# Sixteen Substitutions on a Deacylase Surface: A Minibinder Case Study

The target was Cys-tRNA(Pro)/Cys-tRNA(Cys) deacylase from Bacteroidota, an enzyme that removes cysteine from transfer RNA; the sequence shown may be a single domain of it. All structures and all verdicts on binding in this study were computed, and no experiment stands behind them.

Target sequence: MDKTNAMRLLEKHGIAYDAVPYRYDEADLSVARIAALNDLPEARIFKTLVVRGDKSGPVLAVIPGDASLSFKKLAQASGNRKMRMAPPDELPALTGYVRGGCSPLGTRRALPVFIDAAALDHPRIYVNGGRKGLLLHLAPDALIRLTGATVAPIVSPSPKNHP

Starting design, a minibinder of 83 residues: MVSLKNGYDEEEVVEEAKKYFAGLPLSEEDIKALVKVLLKHYEDVDIQNKLMEALKELGVPPEYYVDVEIEYFRLLRAAQRAQ

The starting design met the target mainly through its fourth helix. Along that helix, the binder's Val66 and Asp67 engaged the target's Arg145, with Asp67 forming a salt bridge. Ile70 sat among the target's Asp141, Ile144 and Arg145, while Phe73 covered Ala117, Val151, Ala152 and Pro153. Three arginines faced acidic residues: the binder's Arg74 paired with the target's Asp141, and Arg77 and Arg81 with its Asp121. The binder's Glu71 lay near Asp141, an unfavorable pairing of like charges. A second, smaller contact came from the binder's loop at Val45 and Asp46 and the start of its third helix, which reached the target's Lys73, Gln76 and the strand around Thr150 to Ala152.

## 1. V45G

Val45 lay in the binder's loop, where its side chain rested against the target's Lys73. The substitution to glycine removed that side chain.

The predicted effect was strongly negative, and the starting design remained the running best. The mutant could not be placed on the target with confidence, so its contacts cannot be read. Loss of the small nonpolar contact with Lys73 may have contributed.

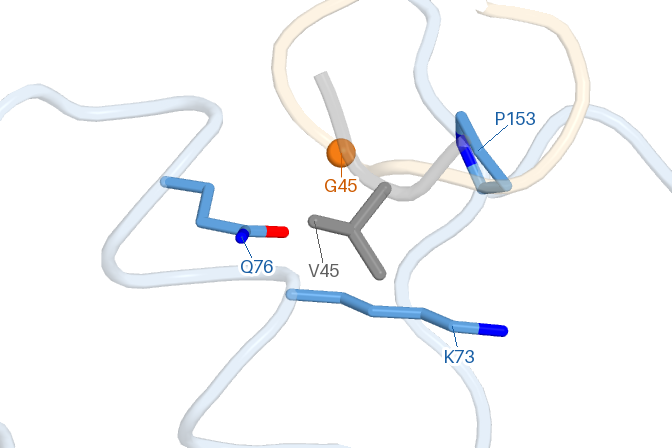
V45G in the binder's loop, with the target's Lys73, Gln76 and Pro153; the old side chain is gray, the new one orange and the target's residues blue. Dashes in these pictures mark polar contacts in a single prediction; the description keeps to bonds found in a majority of the models.

## 2. E69K

Glu69, on the binder's fourth helix, touched the target's Thr150 and Val151, and its side chain hydrogen-bonded to the backbone of Val151. The substitution replaced a negative charge with a positive one.

This was computed to be highly favorable, and E69K was carried forward in the new running best. Lys69 hydrogen-bonded instead to the backbone of the target's Ala149. Elsewhere, contacts were exchanged: the binder's Gln48 gained a hydrogen bond to the backbone of Val151, Val45 reached Ala77 and Arg77 touched Asp121, while Ile47 left Pro153, Gln48 left Ala152 and Asn49 lost its bond to the backbone of Gln76. A positive charge may simply suit a target surface that displays Asp121 and Asp141.

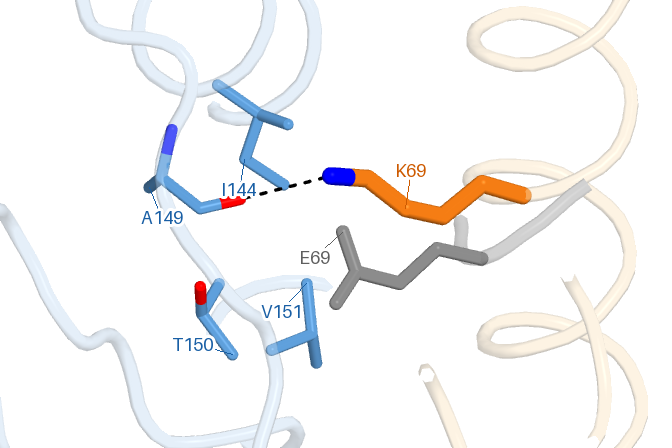
E69K on the binder's fourth helix, with the target's Ile144, Ala149, Thr150 and Val151.

## 3. Q48F

In the running best, the binder's Gln48, on the third helix, lay against the target's Thr150 and hydrogen-bonded through its side chain to the backbone of Val151. Phenylalanine offered a large aromatic ring in its place.

The substitution was predicted to diminish binding severely, and the running best stood. No trustworthy placement emerged for the mutant. Phenylalanine has no polar group with which to replace glutamine's hydrogen bond, a likely part of the cost.

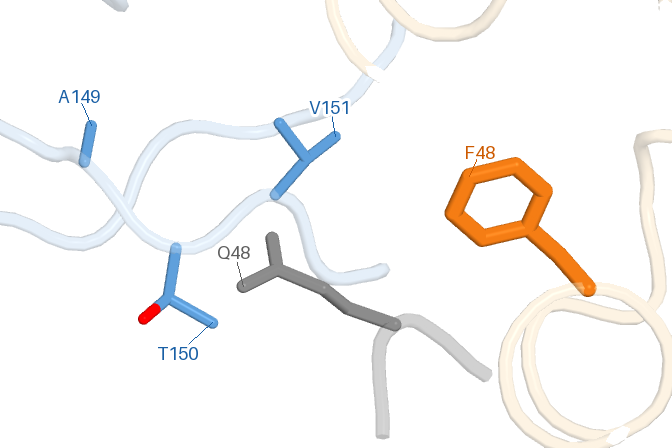
Q48F laid onto the earlier design's pose, with the target's Ala149, Thr150 and Val151.

## 4. I70Y

The binder's Ile70 sat mid-helix against the target's Asp141 and Arg145. Tyrosine was larger, aromatic and carried a hydroxyl group.

Predicted affinity fell steeply, so Ile70 was kept. The model gave no dependable position for the mutant, leaving the new contacts unknown. The extra bulk may have been hard to accommodate.

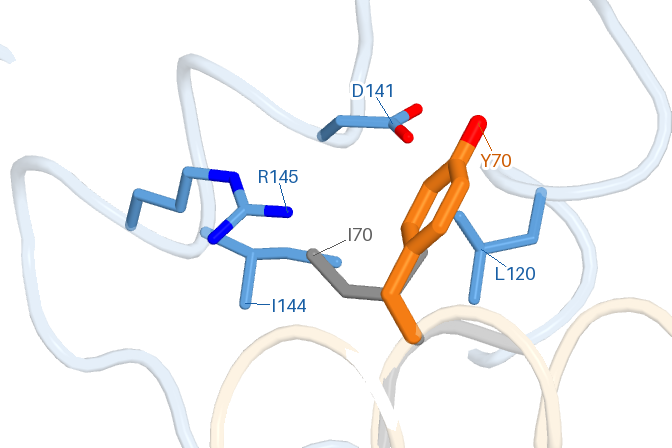
I70Y laid onto the earlier design's pose, with the target's Leu120, Asp141, Ile144 and Arg145.

## 5. Q48N

This mutant returned to the binder's Gln48, which still touched the target's Thr150 and bonded to the backbone of Val151. Asparagine kept the amide group on a shorter side chain.

The modelled interface deteriorated, though less drastically than with phenylalanine at this position, and Gln48 was retained. Asn48 preserved both of glutamine's contacts. The only recorded loss was a contact between the binder's Arg77 and the target's Asp121, which hardly accounts for the result.

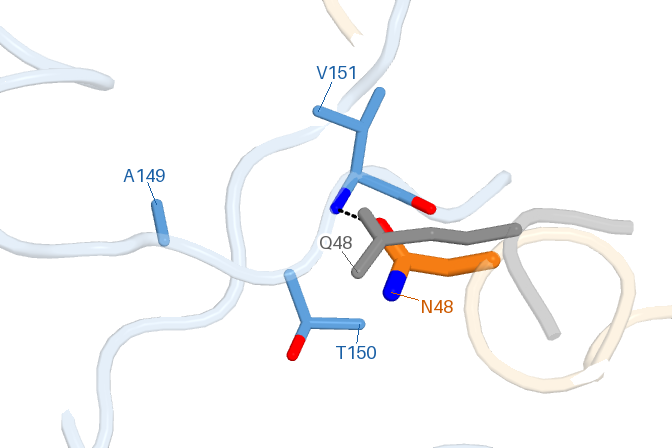
Q48N on the binder's third helix, with the target's Ala149, Thr150 and Val151.

## 6. F73L

Phe73, on the binder's fourth helix, lay against the target's Leu120 and Val151. Leucine stayed nonpolar but gave up the aromatic ring.

The change was computed to be markedly unfavorable, and the running best was unchanged. Leu73 still touched Val151 but no longer Leu120, and the binder's distant Val45 lost its contacts with Lys73, Gln76 and Ala77. The smaller side chain probably covered less of the nonpolar surface.

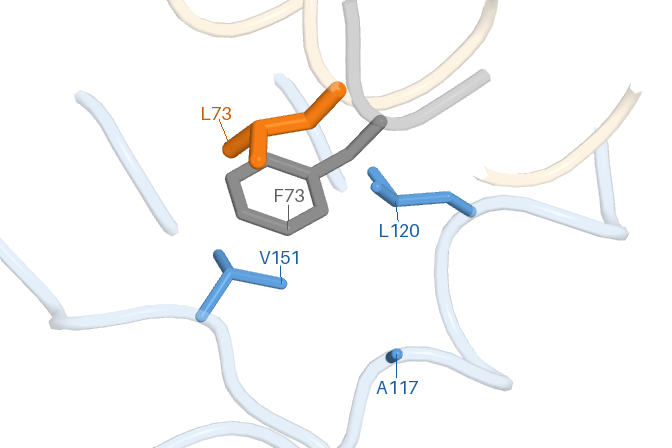
F73L on the binder's fourth helix, with the target's Ala117, Leu120 and Val151.

## 7. F73Y

The same phenylalanine, again resting on the target's Leu120 and Val151, was replaced by tyrosine, which kept the ring and added a hydroxyl group.

The predicted effect was strongly negative, and Phe73 stayed. Yet Tyr73 held both old contacts and added a side-chain hydrogen bond to the backbone of Val151. The binder's Arg81 lost some contact with Asp121, but the contacts as a whole do not explain so large a drop.

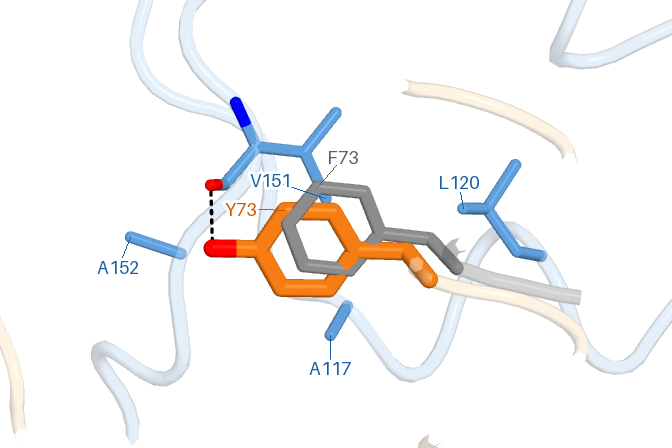
F73Y on the binder's fourth helix, with the target's Ala117, Leu120, Val151 and Ala152.

## 8. R81K

Arg81, near the end of the binder's fourth helix, touched the target's Asp121 and formed a salt bridge with it. Lysine preserved the positive charge.

Predicted binding was essentially unchanged, and the running best kept its arginine. Lys81 maintained the salt bridge, although the binder's Arg77 lost a contact with Asp121. Retention of the charge is the likely reason the swap was tolerated.

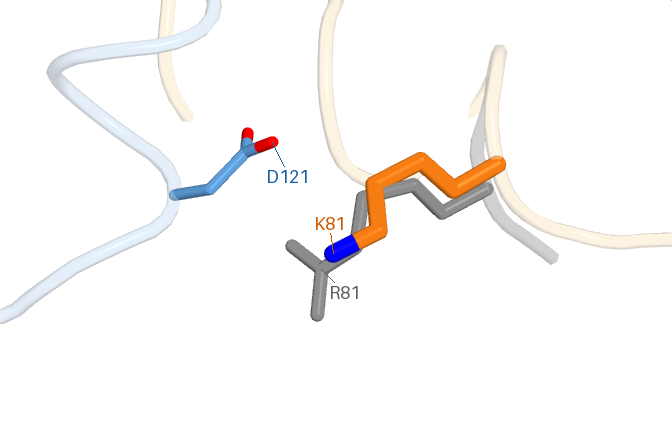
R81K near the end of the binder's fourth helix, with the target's Asp121.

## 9. I70E

The binder's Ile70, in contact with the target's Asp141 and Arg145, was next replaced by glutamate, which exchanged a nonpolar side chain for a negatively charged one.

Predicted affinity again fell sharply, and Ile70 was retained. The mutant's placement was too uncertain to interpret. Repulsion from Asp141 may have outweighed any attraction to Arg145.

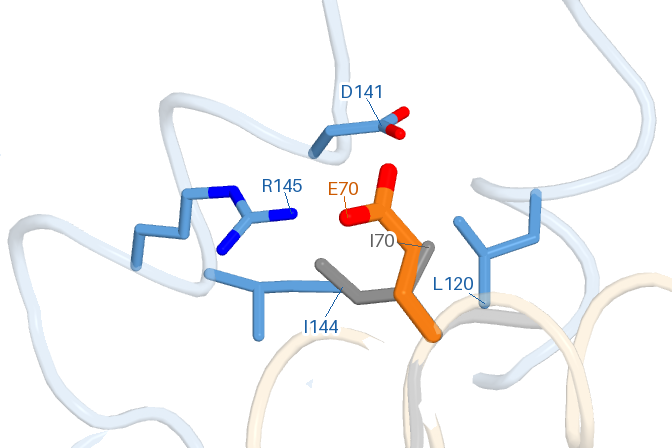
I70E laid onto the earlier design's pose, with the target's Leu120, Asp141, Ile144 and Arg145.

## 10. R77I

The binder's Arg77 touched the target's Ala117, Ala118 and Asp121 and formed a salt bridge with Asp121. Isoleucine was nonpolar and uncharged.

The substitution was predicted to diminish binding greatly, so it was not carried forward. Ile77 touched Ala117, Leu120 and Asp121, but the salt bridge was gone. Its nonpolar contacts apparently did not compensate for the lost charge.

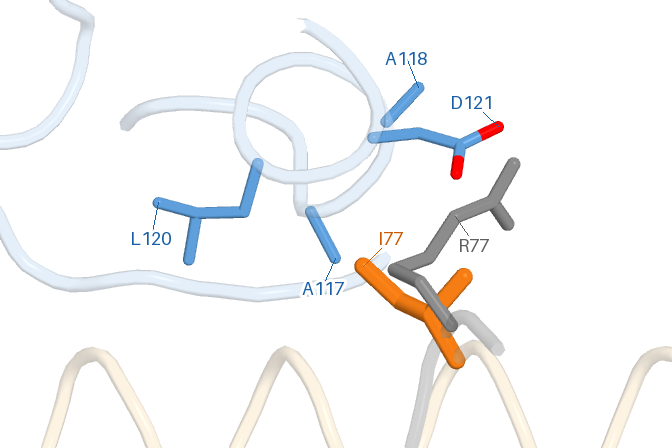
R77I on the binder's fourth helix, with the target's Ala117, Ala118, Leu120 and Asp121.

## 11. R74N

Arg74 lay against the target's Leu120 and formed a salt bridge with Asp141. Asparagine was shorter and neutral.

The modelled interface deteriorated badly, and Arg74 was kept. The mutant had no reliable predicted placement. Asparagine cannot supply the positive charge that had paired with Asp141, a plausible source of the loss.

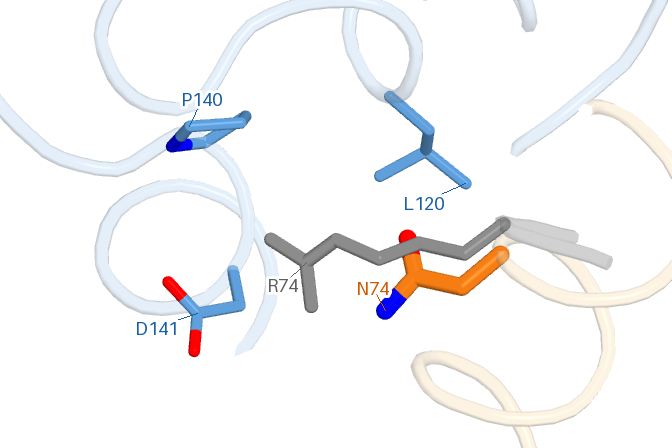
R74N on the binder's fourth helix, with the target's Leu120, Pro140 and Asp141.

## 12. R77E

Here the binder's Arg77, with its contacts to Ala117 and Ala118 and its salt bridge to Asp121 on the target, gave way to glutamate, reversing the charge.

This was computed to be highly unfavorable, and the running best remained in place. No confident arrangement was found for the mutant. Glutamate would have set like charge against Asp121, which probably counted against it.

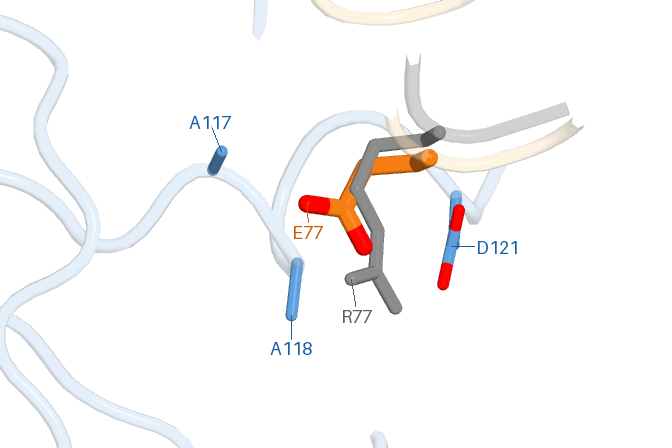
R77E on the binder's fourth helix, with the target's Ala117, Ala118 and Asp121.

## 13. K69L

The binder's Lys69 hydrogen-bonded to the backbone of the target's Ala149. Leucine replaced it with a nonpolar side chain.

The predicted effect was strongly negative, and Lys69 stayed. Leu69 touched Val151 but could not form the hydrogen bond. The binder's Ile70 also lost Arg145 and Arg77 lost a contact with Asp121, while Glu71 no longer crowded Asp141. The missing polar, charged group was the likeliest cost.

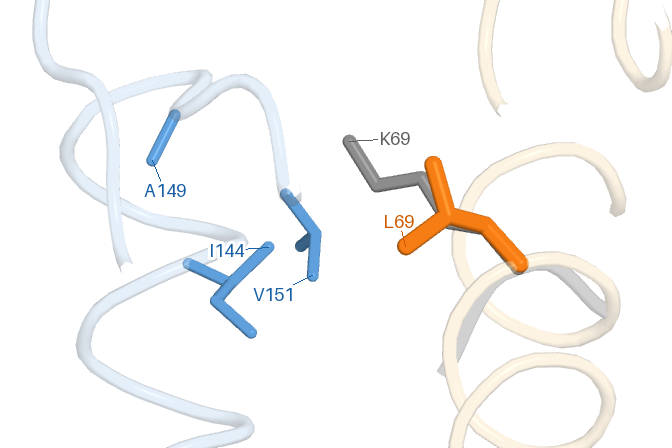
K69L on the binder's fourth helix, with the target's Ile144, Ala149 and Val151.

## 14. V45G

Glycine was tried again at position 45, now with Lys69 in the binder. In this running best, Val45 touched the target's Lys73, Gln76 and Ala77.

This time the substitution was predicted to boost binding, and V45G joined E69K in the new running best. The backbone of Gly45 hydrogen-bonded to Gln76, and that of the binder's Glu43 to Lys73. Glu71 no longer lay close to Asp141, while Arg81 lost some contact with Asp121. Glycine's small size may have favored these backbone contacts.

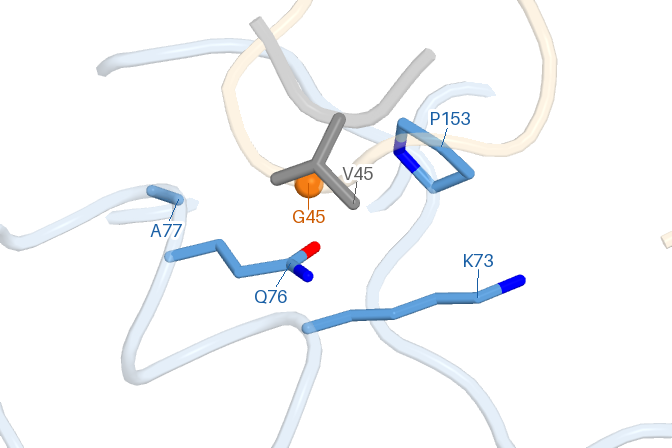
V45G in the binder's loop, with the target's Lys73, Gln76, Ala77 and Pro153.

## 15. K69L

With Gly45 in place, the binder's Lys69 touched the target's Val151 and hydrogen-bonded to the backbone of Ala149. Leucine was again substituted for it.

Predicted affinity fell steeply, and the running best kept Lys69. Leu69 retained Val151 but lost the hydrogen bond. The binder's Phe73 gained Ala117, Leu120 and Ala152, while Ile70 lost Ile144. The added nonpolar contacts evidently did not offset the loss of lysine's polar, charged group.

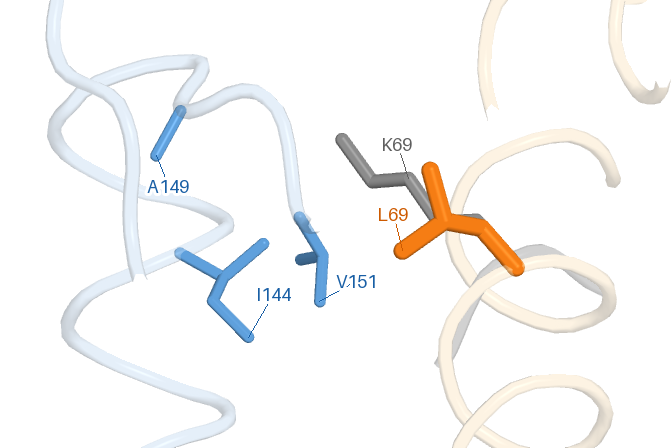
K69L on the binder's fourth helix, with the target's Ile144, Ala149 and Val151.

## 16. Q48Y

The binder's Gln48 still touched the target's Thr150 and hydrogen-bonded to the backbone of Val151. Tyrosine brought an aromatic ring with a hydroxyl group.

The change was computed to be strongly unfavorable, and Gln48 remained. Tyr48 touched both Thr150 and Val151, but the hydrogen bond disappeared. Its loss probably mattered more than the added contact.

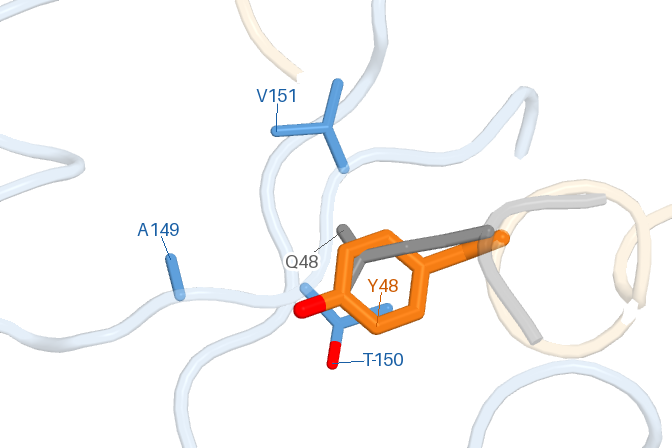
Q48Y on the binder's third helix, with the target's Ala149, Thr150 and Val151.

## The final design and what this target wants

The overall best was the starting design with V45G + E69K, predicted to be far better than the start.

Final design: MVSLKNGYDEEEVVEEAKKYFAGLPLSEEDIKALVKVLLKHYEDGDIQNKLMEALKELGVPPEYYVDVKIEYFRLLRAAQRAQ

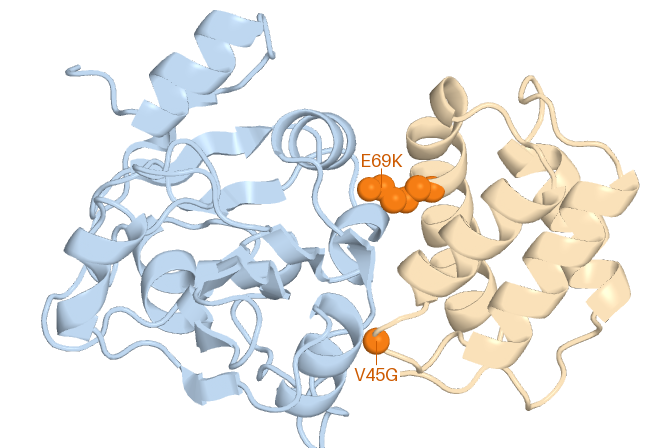
The whole final complex, with the target pale blue, the binder pale orange and the side chains that differ from the start shown as orange spheres.

The predictions favored a binder whose fourth helix matched the target's charges while keeping a nonpolar core. Position 77 called for arginine opposite the target's Asp121, since both a nonpolar and a negative replacement failed in the models. Position 74 likewise favored arginine opposite Asp141, though only asparagine was tested against it. At position 81 either arginine or lysine served, which suggests that positive charge was the main requirement.

Position 69 favored lysine over both glutamate and leucine, consistent with a positive, polar side chain that can reach the backbone of Ala149. Between these charged positions, isoleucine was preferred at 70 over tyrosine or glutamate, and phenylalanine at 73 over leucine or tyrosine. The tyrosine result at 73 warns that an added hydrogen bond need not improve a predicted interface.

On the third helix, position 48 favored glutamine, whose side chain bonded to the backbone of Val151. Aromatic replacements were best avoided, and even the closely related asparagine was predicted to be worse.

The loop lesson depends on context. Glycine at 45 was unfavorable beside Glu69 but favorable beside Lys69, so a substitution rejected in one background may merit another test after a neighboring part of the interface changes. The binder's Val66 and Asp67, both at the target's Arg145, were never varied, and their importance remains an inference from contacts alone.